The surface this binder covers is a mostly helical face of holo-[acyl-carrier-protein] synthase from Desulfovibrionaceae, where aromatic side chains lie among charged ones beside a loop. The starting design, a 90-residue minibinder, also reaches the target's proline-rich tail. Every structure and binding outcome here is a prediction from modeled complexes, not a measurement.

Target: MIVGLGLDVVELSRIAKAHERFGEAFAKRILTADEMAARTGRDPVLTLAGCFSAKEAAVKALGTGFADGITFQCLEVLPDPLGRPVLRLFGPAAARARQIGATAFHVSLTHDRGMAAAVVVAEGPPPAPRMAQVASPCSGCAGAPGGPDLLSPLPSCGPDADPGLWRGPGERIFPDPAAKRRHPGRRPRGRSS

Starting binder: NGPPAYRVRVRLRDIESGELLFRDLAEVASISEIEPAIALALVRIDSAAITQENIRRLLDIVEERLERGDEVSFEEEINGYSVEIVVVRL

Modelled complex:
Amino acid sequence: MIVGLGLDVVELSRIAKAHERFGEAFAKRILTADEMAARTGRDPVLTLAGCFSAKEAAVKALGTGFADGITFQCLEVLPDPLGRPVLRLFGPAAARARQIGATAFHVSLTHDRGMAAAVVVAEGPPPAPRMAQVASPCSGCAGAPGGPDLLSPLPSCGPDADPGLWRGPGERIFPDPAAKRRHPGRRPRGRSS
Amino acid sequence: NGPPAYRVRVRLRDIESGELLFRDLAEVASISEIEPAIALALVRIDSAAITQENIRRLLDIVEERLERGDEVSFEEEINGYSVEIVVVRL
Repeated sequence: MIVGLGLDVVELSRIAKAHERFGEAFAKRILTADEMAARTGRDPVLTLAGCFSAKEAAVKALGTGFADGITFQCLEVLPDPLGRPVLRLFGPAAARARQIGATAFHVSLTHDRGMAAAVVVAEGPPPAPRMAQVASPCSGCAGAPGGPDLLSPLPSCGPDADPGLWRGPGERIFPDPAAKRRHPGRRPRGRSS
Repeated sequence: NGPPAYRVRVRLRDIESGELLFRDLAEVASISEIEPAIALALVRIDSAAITQENIRRLLDIVEERLERGDEVSFEEEINGYSVEIVVVRL
């Protein structure tokens, strides 16, 4: 079942401006060391914008955003041997994935007309058969309150911290590519808004 | 990259709504590595916010306070957003 969903869109021009100014130093704020090493050099702005939007979508799917020690370095998007993007989570991001019952993550990226976009689906097992009152996972018990303590060491992130805990099978194509043409994320208001 | 010397938090908040839109937490080896973290936060506003003047203004505050031995914890308004920066020596 779907336990999380995230979508993000970013203007390529915003990424391009920062990349033009800072180059590799800016890229390192978004990319893990392995993502940096895997770059082909083709269209670096598009690569950065795709990873940026994918990681934003991932933390929306986790329901936290970049909170509770979750940083861009806790997330990694690399192609599988077939070229499909595969999302991996490490450290605090992997811990949050376990809290929401996620067992697989799916990511799709696209770009068009100066925009990069990504969608992330967090998938968990089917719900248990309905039974006499089993408490739902408590949303108020998820994560510690507040942001990370700046006096504490940064939580360990990246491939070595919690390697490969949450890898979904990448898919070559998501089921409905046609929906992207009409901006379905813009919802009609109800009456009176 | 040397060993980390600073821990940096950058937050972006919409002043009108009070909504927290972005935060980044990083350990960096030098003050010069704080600039790209600021640029990453400004990406969420718009490309007009990603200027030499805005980045220099924020970094100058960081550098001045670190030179005086003061606590680095402040916020500045950029284009209707609050950029909140905290820097701690490790």

Each variant is compared with the parent sequence, the best design up to that point. All changes are in the binder.

Do F22D and V43D together strengthen or weaken the predicted complex?

Result: They weaken it, and no reliable binding mode emerges. In the parent, the binder's Phe22, on strand 2, rests against target Phe72. Val43, on helix 1, contacts target Phe26 and Phe52 and hydrogen-bonds through its backbone to Arg14. Burying carboxylates against aromatic rings is probably costly, though either change could be responsible.

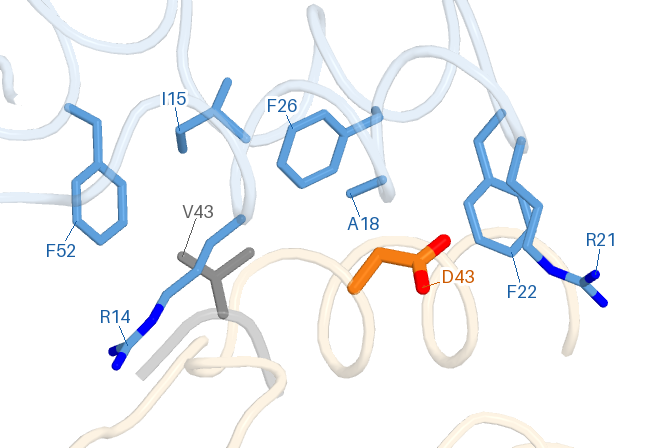
V43D overlaid on the parent's pose near target Arg14, Phe26 and Phe52, with the old side chain gray, the new one orange and target residues blue. Each close-up shows one of several predicted models, with close polar atoms joined by dashes; some don't hold up in repeat predictions, and the text doesn't count them.

Is predicted binding gained or reduced with R7V and I50Q?

Result: Reduced, with the binder's placement left uncertain. Its Arg7, on strand 1, had hydrogen-bonded to the target backbone from Leu150 to Ser152, which a valine side chain cannot do. Ile50, in a binder loop, had lain against target Arg14, Lys17 and Ala18, where polar glutamine may fit less well.

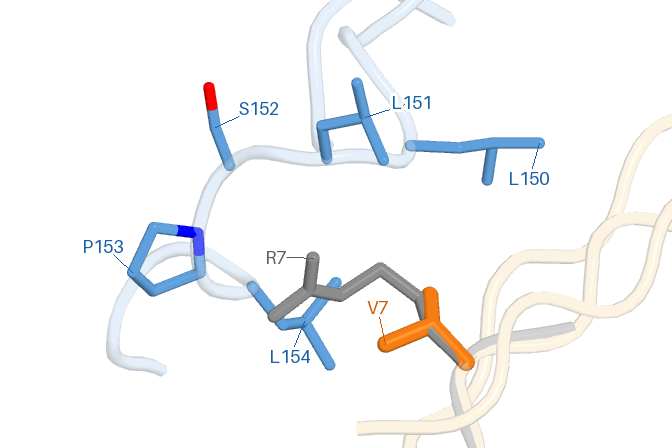
R7V overlaid on the parent's pose beside target Leu150 through Leu154.

What is the predicted binding verdict on V86A with V88M?

Result: Indifferent, with no real change. Both valines, on binder strand 4, touch Leu150 in the target's tail, and neither replacement keeps a lasting contact. The salt bridge from binder Glu35 to target Arg21 also disappears. These interactions appear dispensable.

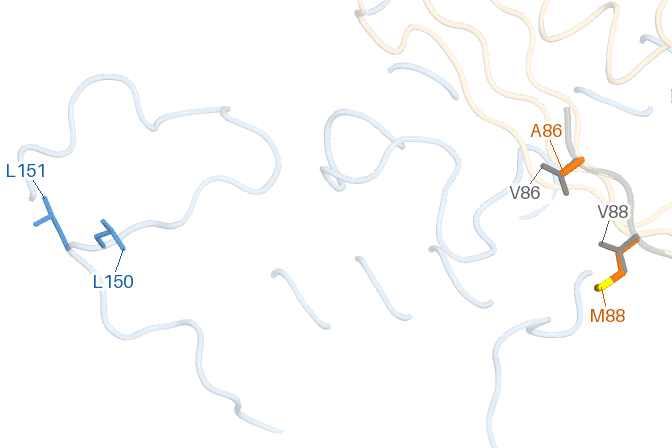
V86A and V88M near target Leu150 and Leu151.

If the binder carried R7K, would its predicted binding get stronger?

Result: No, it would stay about the same. Lysine keeps the charge but none of arginine's steady contacts with the tail. The binder shifts, and its Phe22 gains contact with target Phe66. Since Arg7's hydrogen bonds are expendable here, suspicion in the earlier pair leans toward I50Q, although R7V is never tested alone.

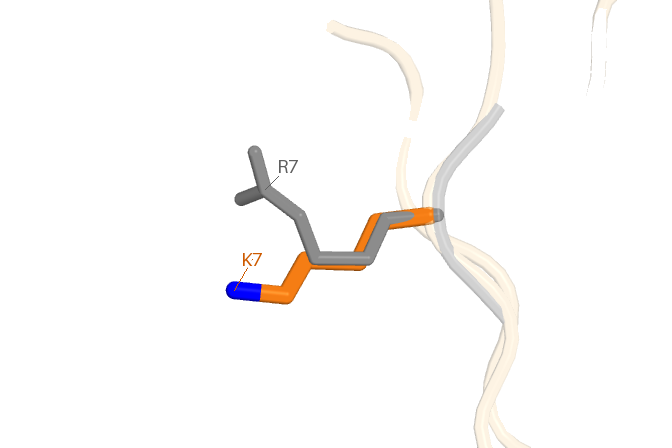
R7K, with the parent overlaid on the new pose and no target residue near enough to draw.

Do E35D and V43P strengthen or weaken the modeled complex?

Result: They weaken it, and the model finds no convincing arrangement. The binder's Glu35, on helix 1, had paired with target Arg21 and touched Phe22; aspartate has less reach. Proline at 43 lacks a backbone NH and could distort the helix where it meets target Arg14. The two effects cannot be separated.

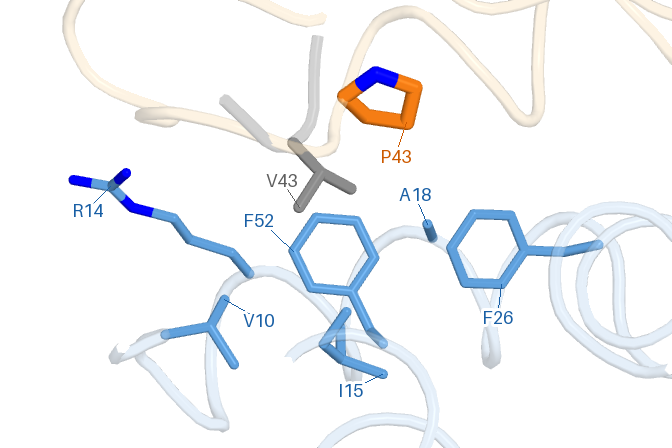
V43P overlaid on the parent's pose near target Arg14, Ile15, Phe26 and Phe52.

Is binding expected to be gained or reduced with A37E?

Result: Neither; it is essentially unchanged. This helix 1 position only grazes target Arg29, whether it holds alanine or glutamate. The binder shifts and loses some contact with target Phe22 and Phe66. An opposite charge nearby does not guarantee a salt bridge.

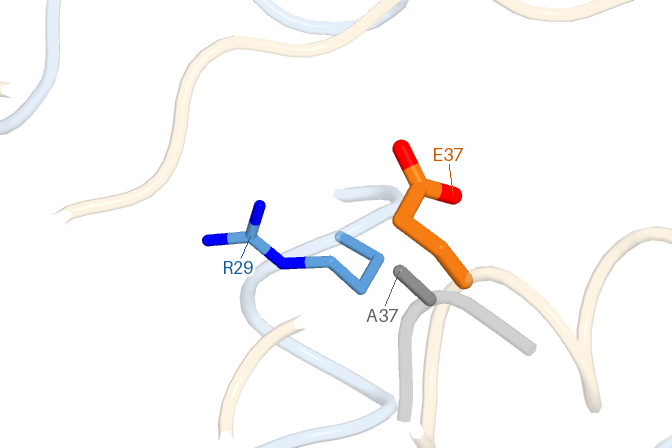
A37E beside target Arg29.

What is the computed binding verdict on S47D?

Result: Indifferent. The binder's loop residue Ser47 touches target Arg14 and makes a backbone hydrogen bond to Lys17. Aspartate instead leans on Lys17 and approaches the like-charged Glu11, so attraction and repulsion may cancel.

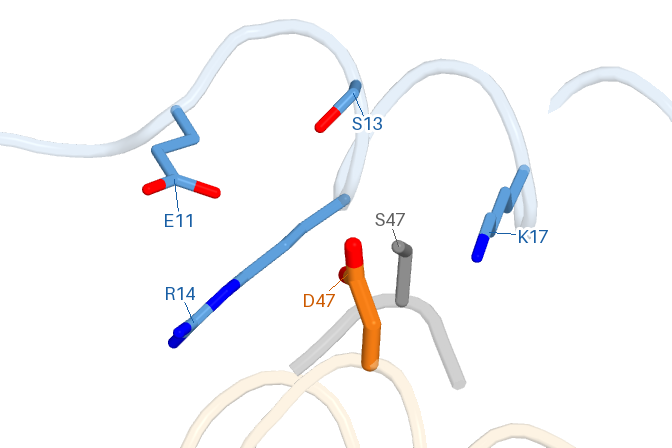
S47D among target Glu11, Arg14 and Lys17.

With A39K and I50T, would the binder be predicted to bind more strongly?

Result: No, it would weaken instead, with no dependable docking position. The binder's Ala39, on helix 1, sits against target Phe22 and Phe26, where a long, charged lysine probably lacks room. Threonine at 50 offers less nonpolar surface to target Lys17 and Ala18. Either could explain the decline.

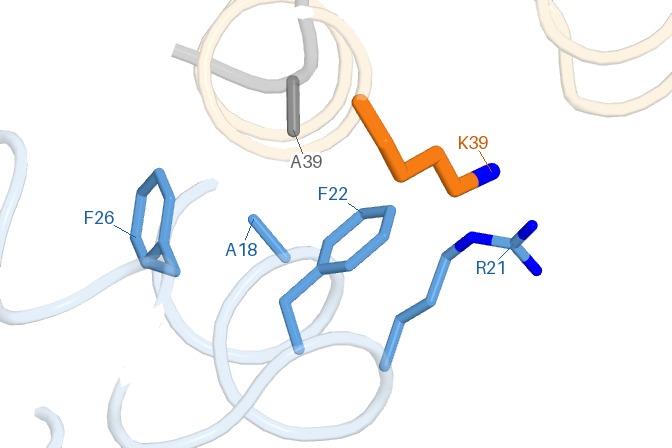
A39K overlaid on the parent's pose near target Ala18, Phe22 and Phe26.

Do E35Y and P36W strengthen or weaken the computed complex?

Result: They weaken it, leaving the pose unresolved. Tyrosine cannot reproduce Glu35's salt bridge, but other variants lose that harmlessly. Bulk is a likelier cause: the binder's compact Pro36 nestles against target Phe22, Ala25 and Arg29, and neighboring large rings may crowd this part of helix 1.

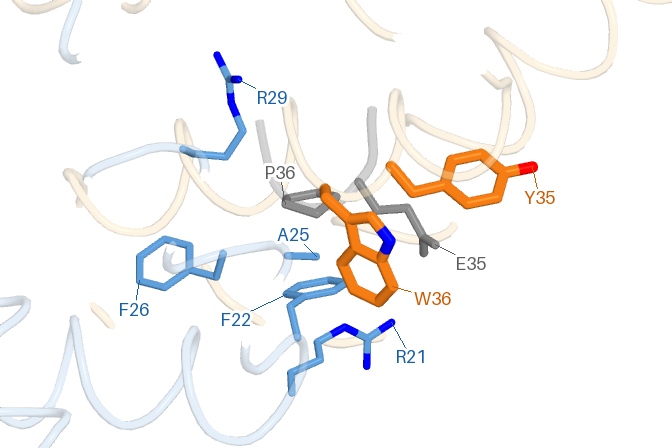
E35Y and P36W overlaid on the parent's pose near target Arg21, Phe22, Ala25 and Arg29.

Is modeled binding gained or reduced with R23Q?

Result: Gained, by a large margin. On binder strand 2, Arg23 lies against the target's loop residues Phe66 and Ala67; glutamine keeps the Phe66 contact. The binder repositions, and its Leu25 gains a backbone hydrogen bond to target Arg29 and contacts with Gly69 and Thr71, while its Arg44 loses a salt bridge to target Asp8. A shorter, neutral side chain plausibly lets the strand settle closer. This variant becomes the parent sequence.

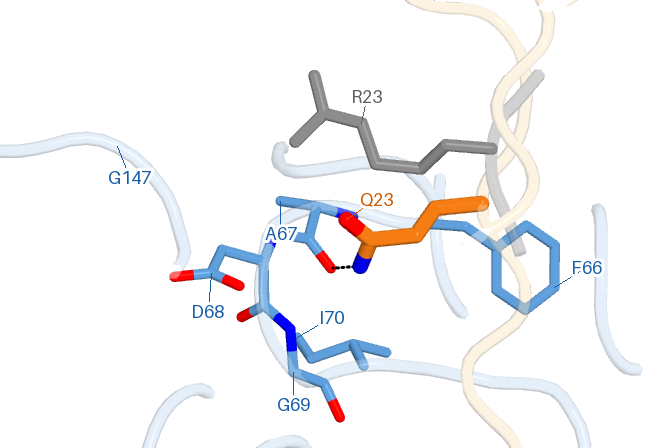
R23Q beside the target loop from Phe66 to Ile70.

What is the predicted binding verdict on A37Q with I50F?

Result: Favorable, with stronger binding. The binder's Gln37 lies against target Arg29, which alanine scarcely reached. Phe50 gives up isoleucine's Arg14 contact and backbone hydrogen bond to Lys17, but covers target Lys17, Ala18 and Phe22. Added packing at either site may outweigh these losses and Val43's lost contact with target Phe26 and Phe52. Both changes join the parent sequence.

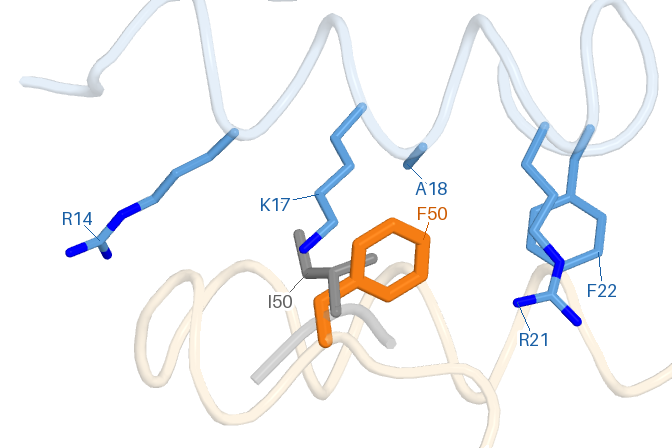
I50F near target Lys17, Ala18 and Phe22.

If the binder carried A26R and P36I, would its modeled binding get stronger?

Result: No, it would weaken greatly. Ala26, on binder strand 2, hardly meets target Arg29, whereas arginine presses a like charge against it. Ile36 keeps proline's contacts and adds target Phe26, yet the binder shifts. Its Asp24 loses a salt bridge to Arg29, its Gln23 a hydrogen bond to the Ile70 backbone, and its Phe22 the contact with Phe72. Repulsion, crowding or both may dislodge the strand.

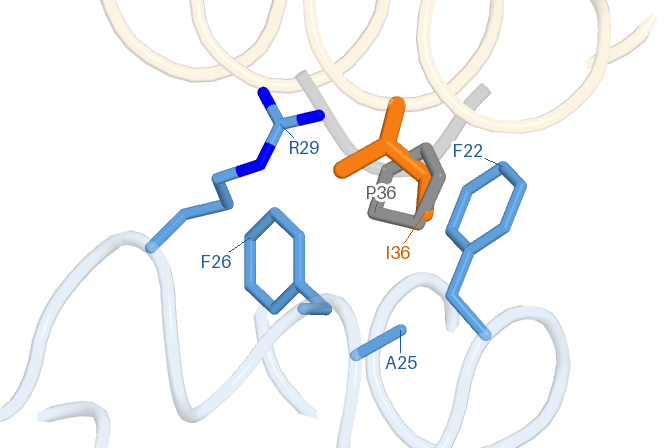
P36I among target Phe22, Ala25, Phe26 and Arg29.

Do R9E and L40V strengthen or weaken the predicted complex?

Result: They weaken it sharply. The binder's Arg9, on strand 1, has no persistent partner, and glutamate merely brushes target Ile173. Leu40, on helix 1, reaches target Phe26, Arg29, Ile30, Phe52 and Phe72; the shorter valine misses Phe52. The pose moves, giving binder Gln23 different hydrogen bonds and parting Leu25 from target Thr71. An underfilled hydrophobic pocket is the likelier cause, though the charge reversal may contribute. The parent sequence stands.

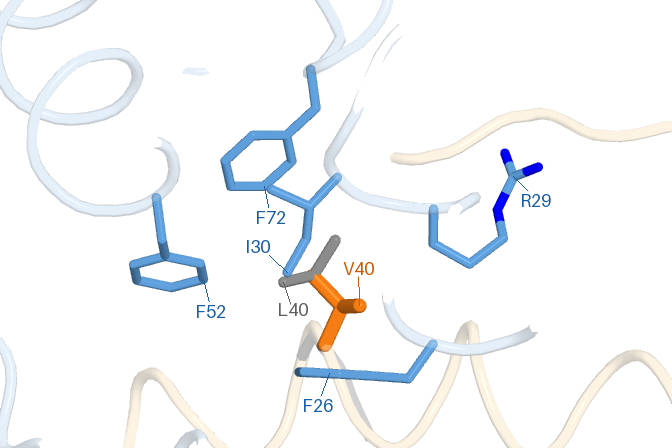
L40V, with the parent overlaid on the new pose, among target Phe26, Ile30, Phe52 and Phe72.

Is predicted binding gained or reduced with R44K and Q52D?

Result: Gained. On binder helix 1, Lys44 retains arginine's contact with target Phe52 and salt bridge to Glu56, and now also packs against that glutamate. On helix 2, Asp52 forms a salt bridge with target Arg21, which glutamine only skimmed. The new charge pair is an appealing explanation, but neither change is tested alone. Both enter the parent sequence.

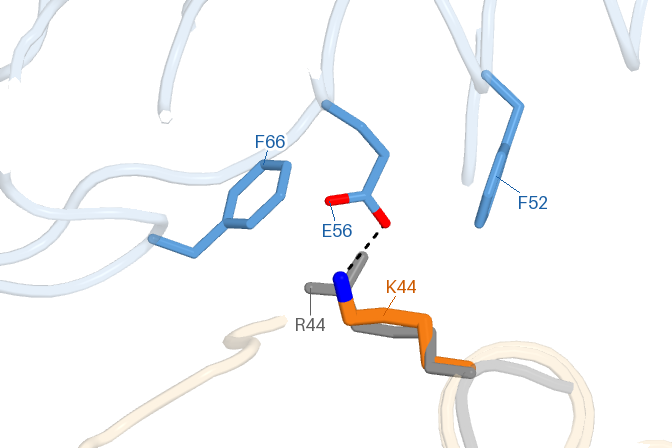
R44K, with the parent overlaid on the new pose, near target Phe52, Glu56 and Phe66.

What is the modeled binding verdict on V43L?

Result: Indifferent, with no real change. Like valine, leucine touches target Arg14, and it also reaches Ile15 and Phe52. However, the binder shifts and the backbone hydrogen bond to Arg14 is lost, perhaps offsetting the extra packing. Val43 stays.

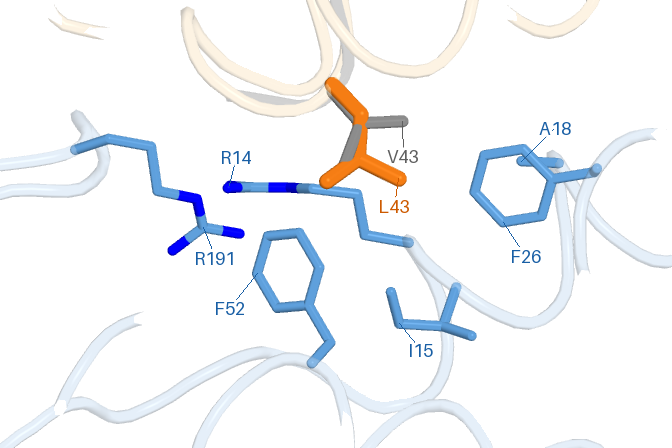
V43L, with the parent overlaid on the new pose, near target Arg14, Ile15 and Phe52.

The best design carries R23Q, A37Q, R44K, I50F and Q52D. It is predicted to bind far better than the starting design, with a confidently modeled interface.

Final binder: NGPPAYRVRVRLRDIESGELLFQDLAEVASISEIEPQIALALVKIDSAAFTDENIRRLLDIVEERLERGDEVSFEEEINGYSVEIVVVRL

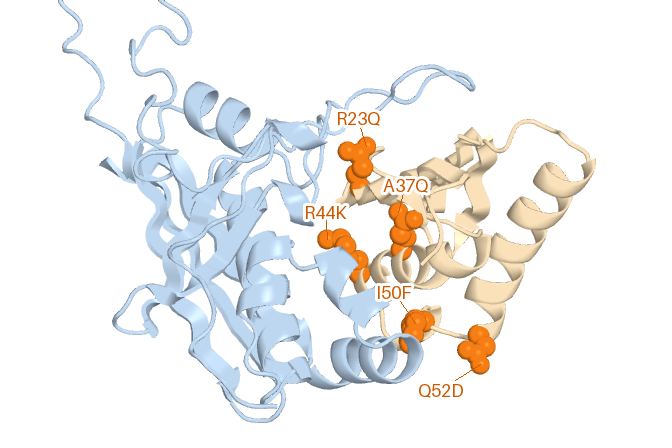
The final complex, with the target pale blue, the binder pale orange and the changed side chains as orange spheres.

The predictions favor a binder that lays helix 1 across the target's Phe22, Phe26 and Phe52, with compact Pro36 and Ala39, a full-length Leu40, and valine or leucine at 43. Binder Phe50 extends this nonpolar cover toward target Ala18 and Phe22. Along strand 2, the binder's Phe22 meets target Phe72, and neutral Gln23, the only change shown to help by itself, lies beside the target loop. At the rim, the favored design pairs its Asp24 with target Arg29, Lys44 with Glu56 and Asp52 with Arg21, and rests Gln37 on Arg29. Contacts with the target's tail appear optional.

The features to avoid, all inferred from paired changes, are charges against the aromatic patch, proline at 43, bulk at 36, a shortened side chain at 40, polar residues at 50, and positive charge facing target Arg29.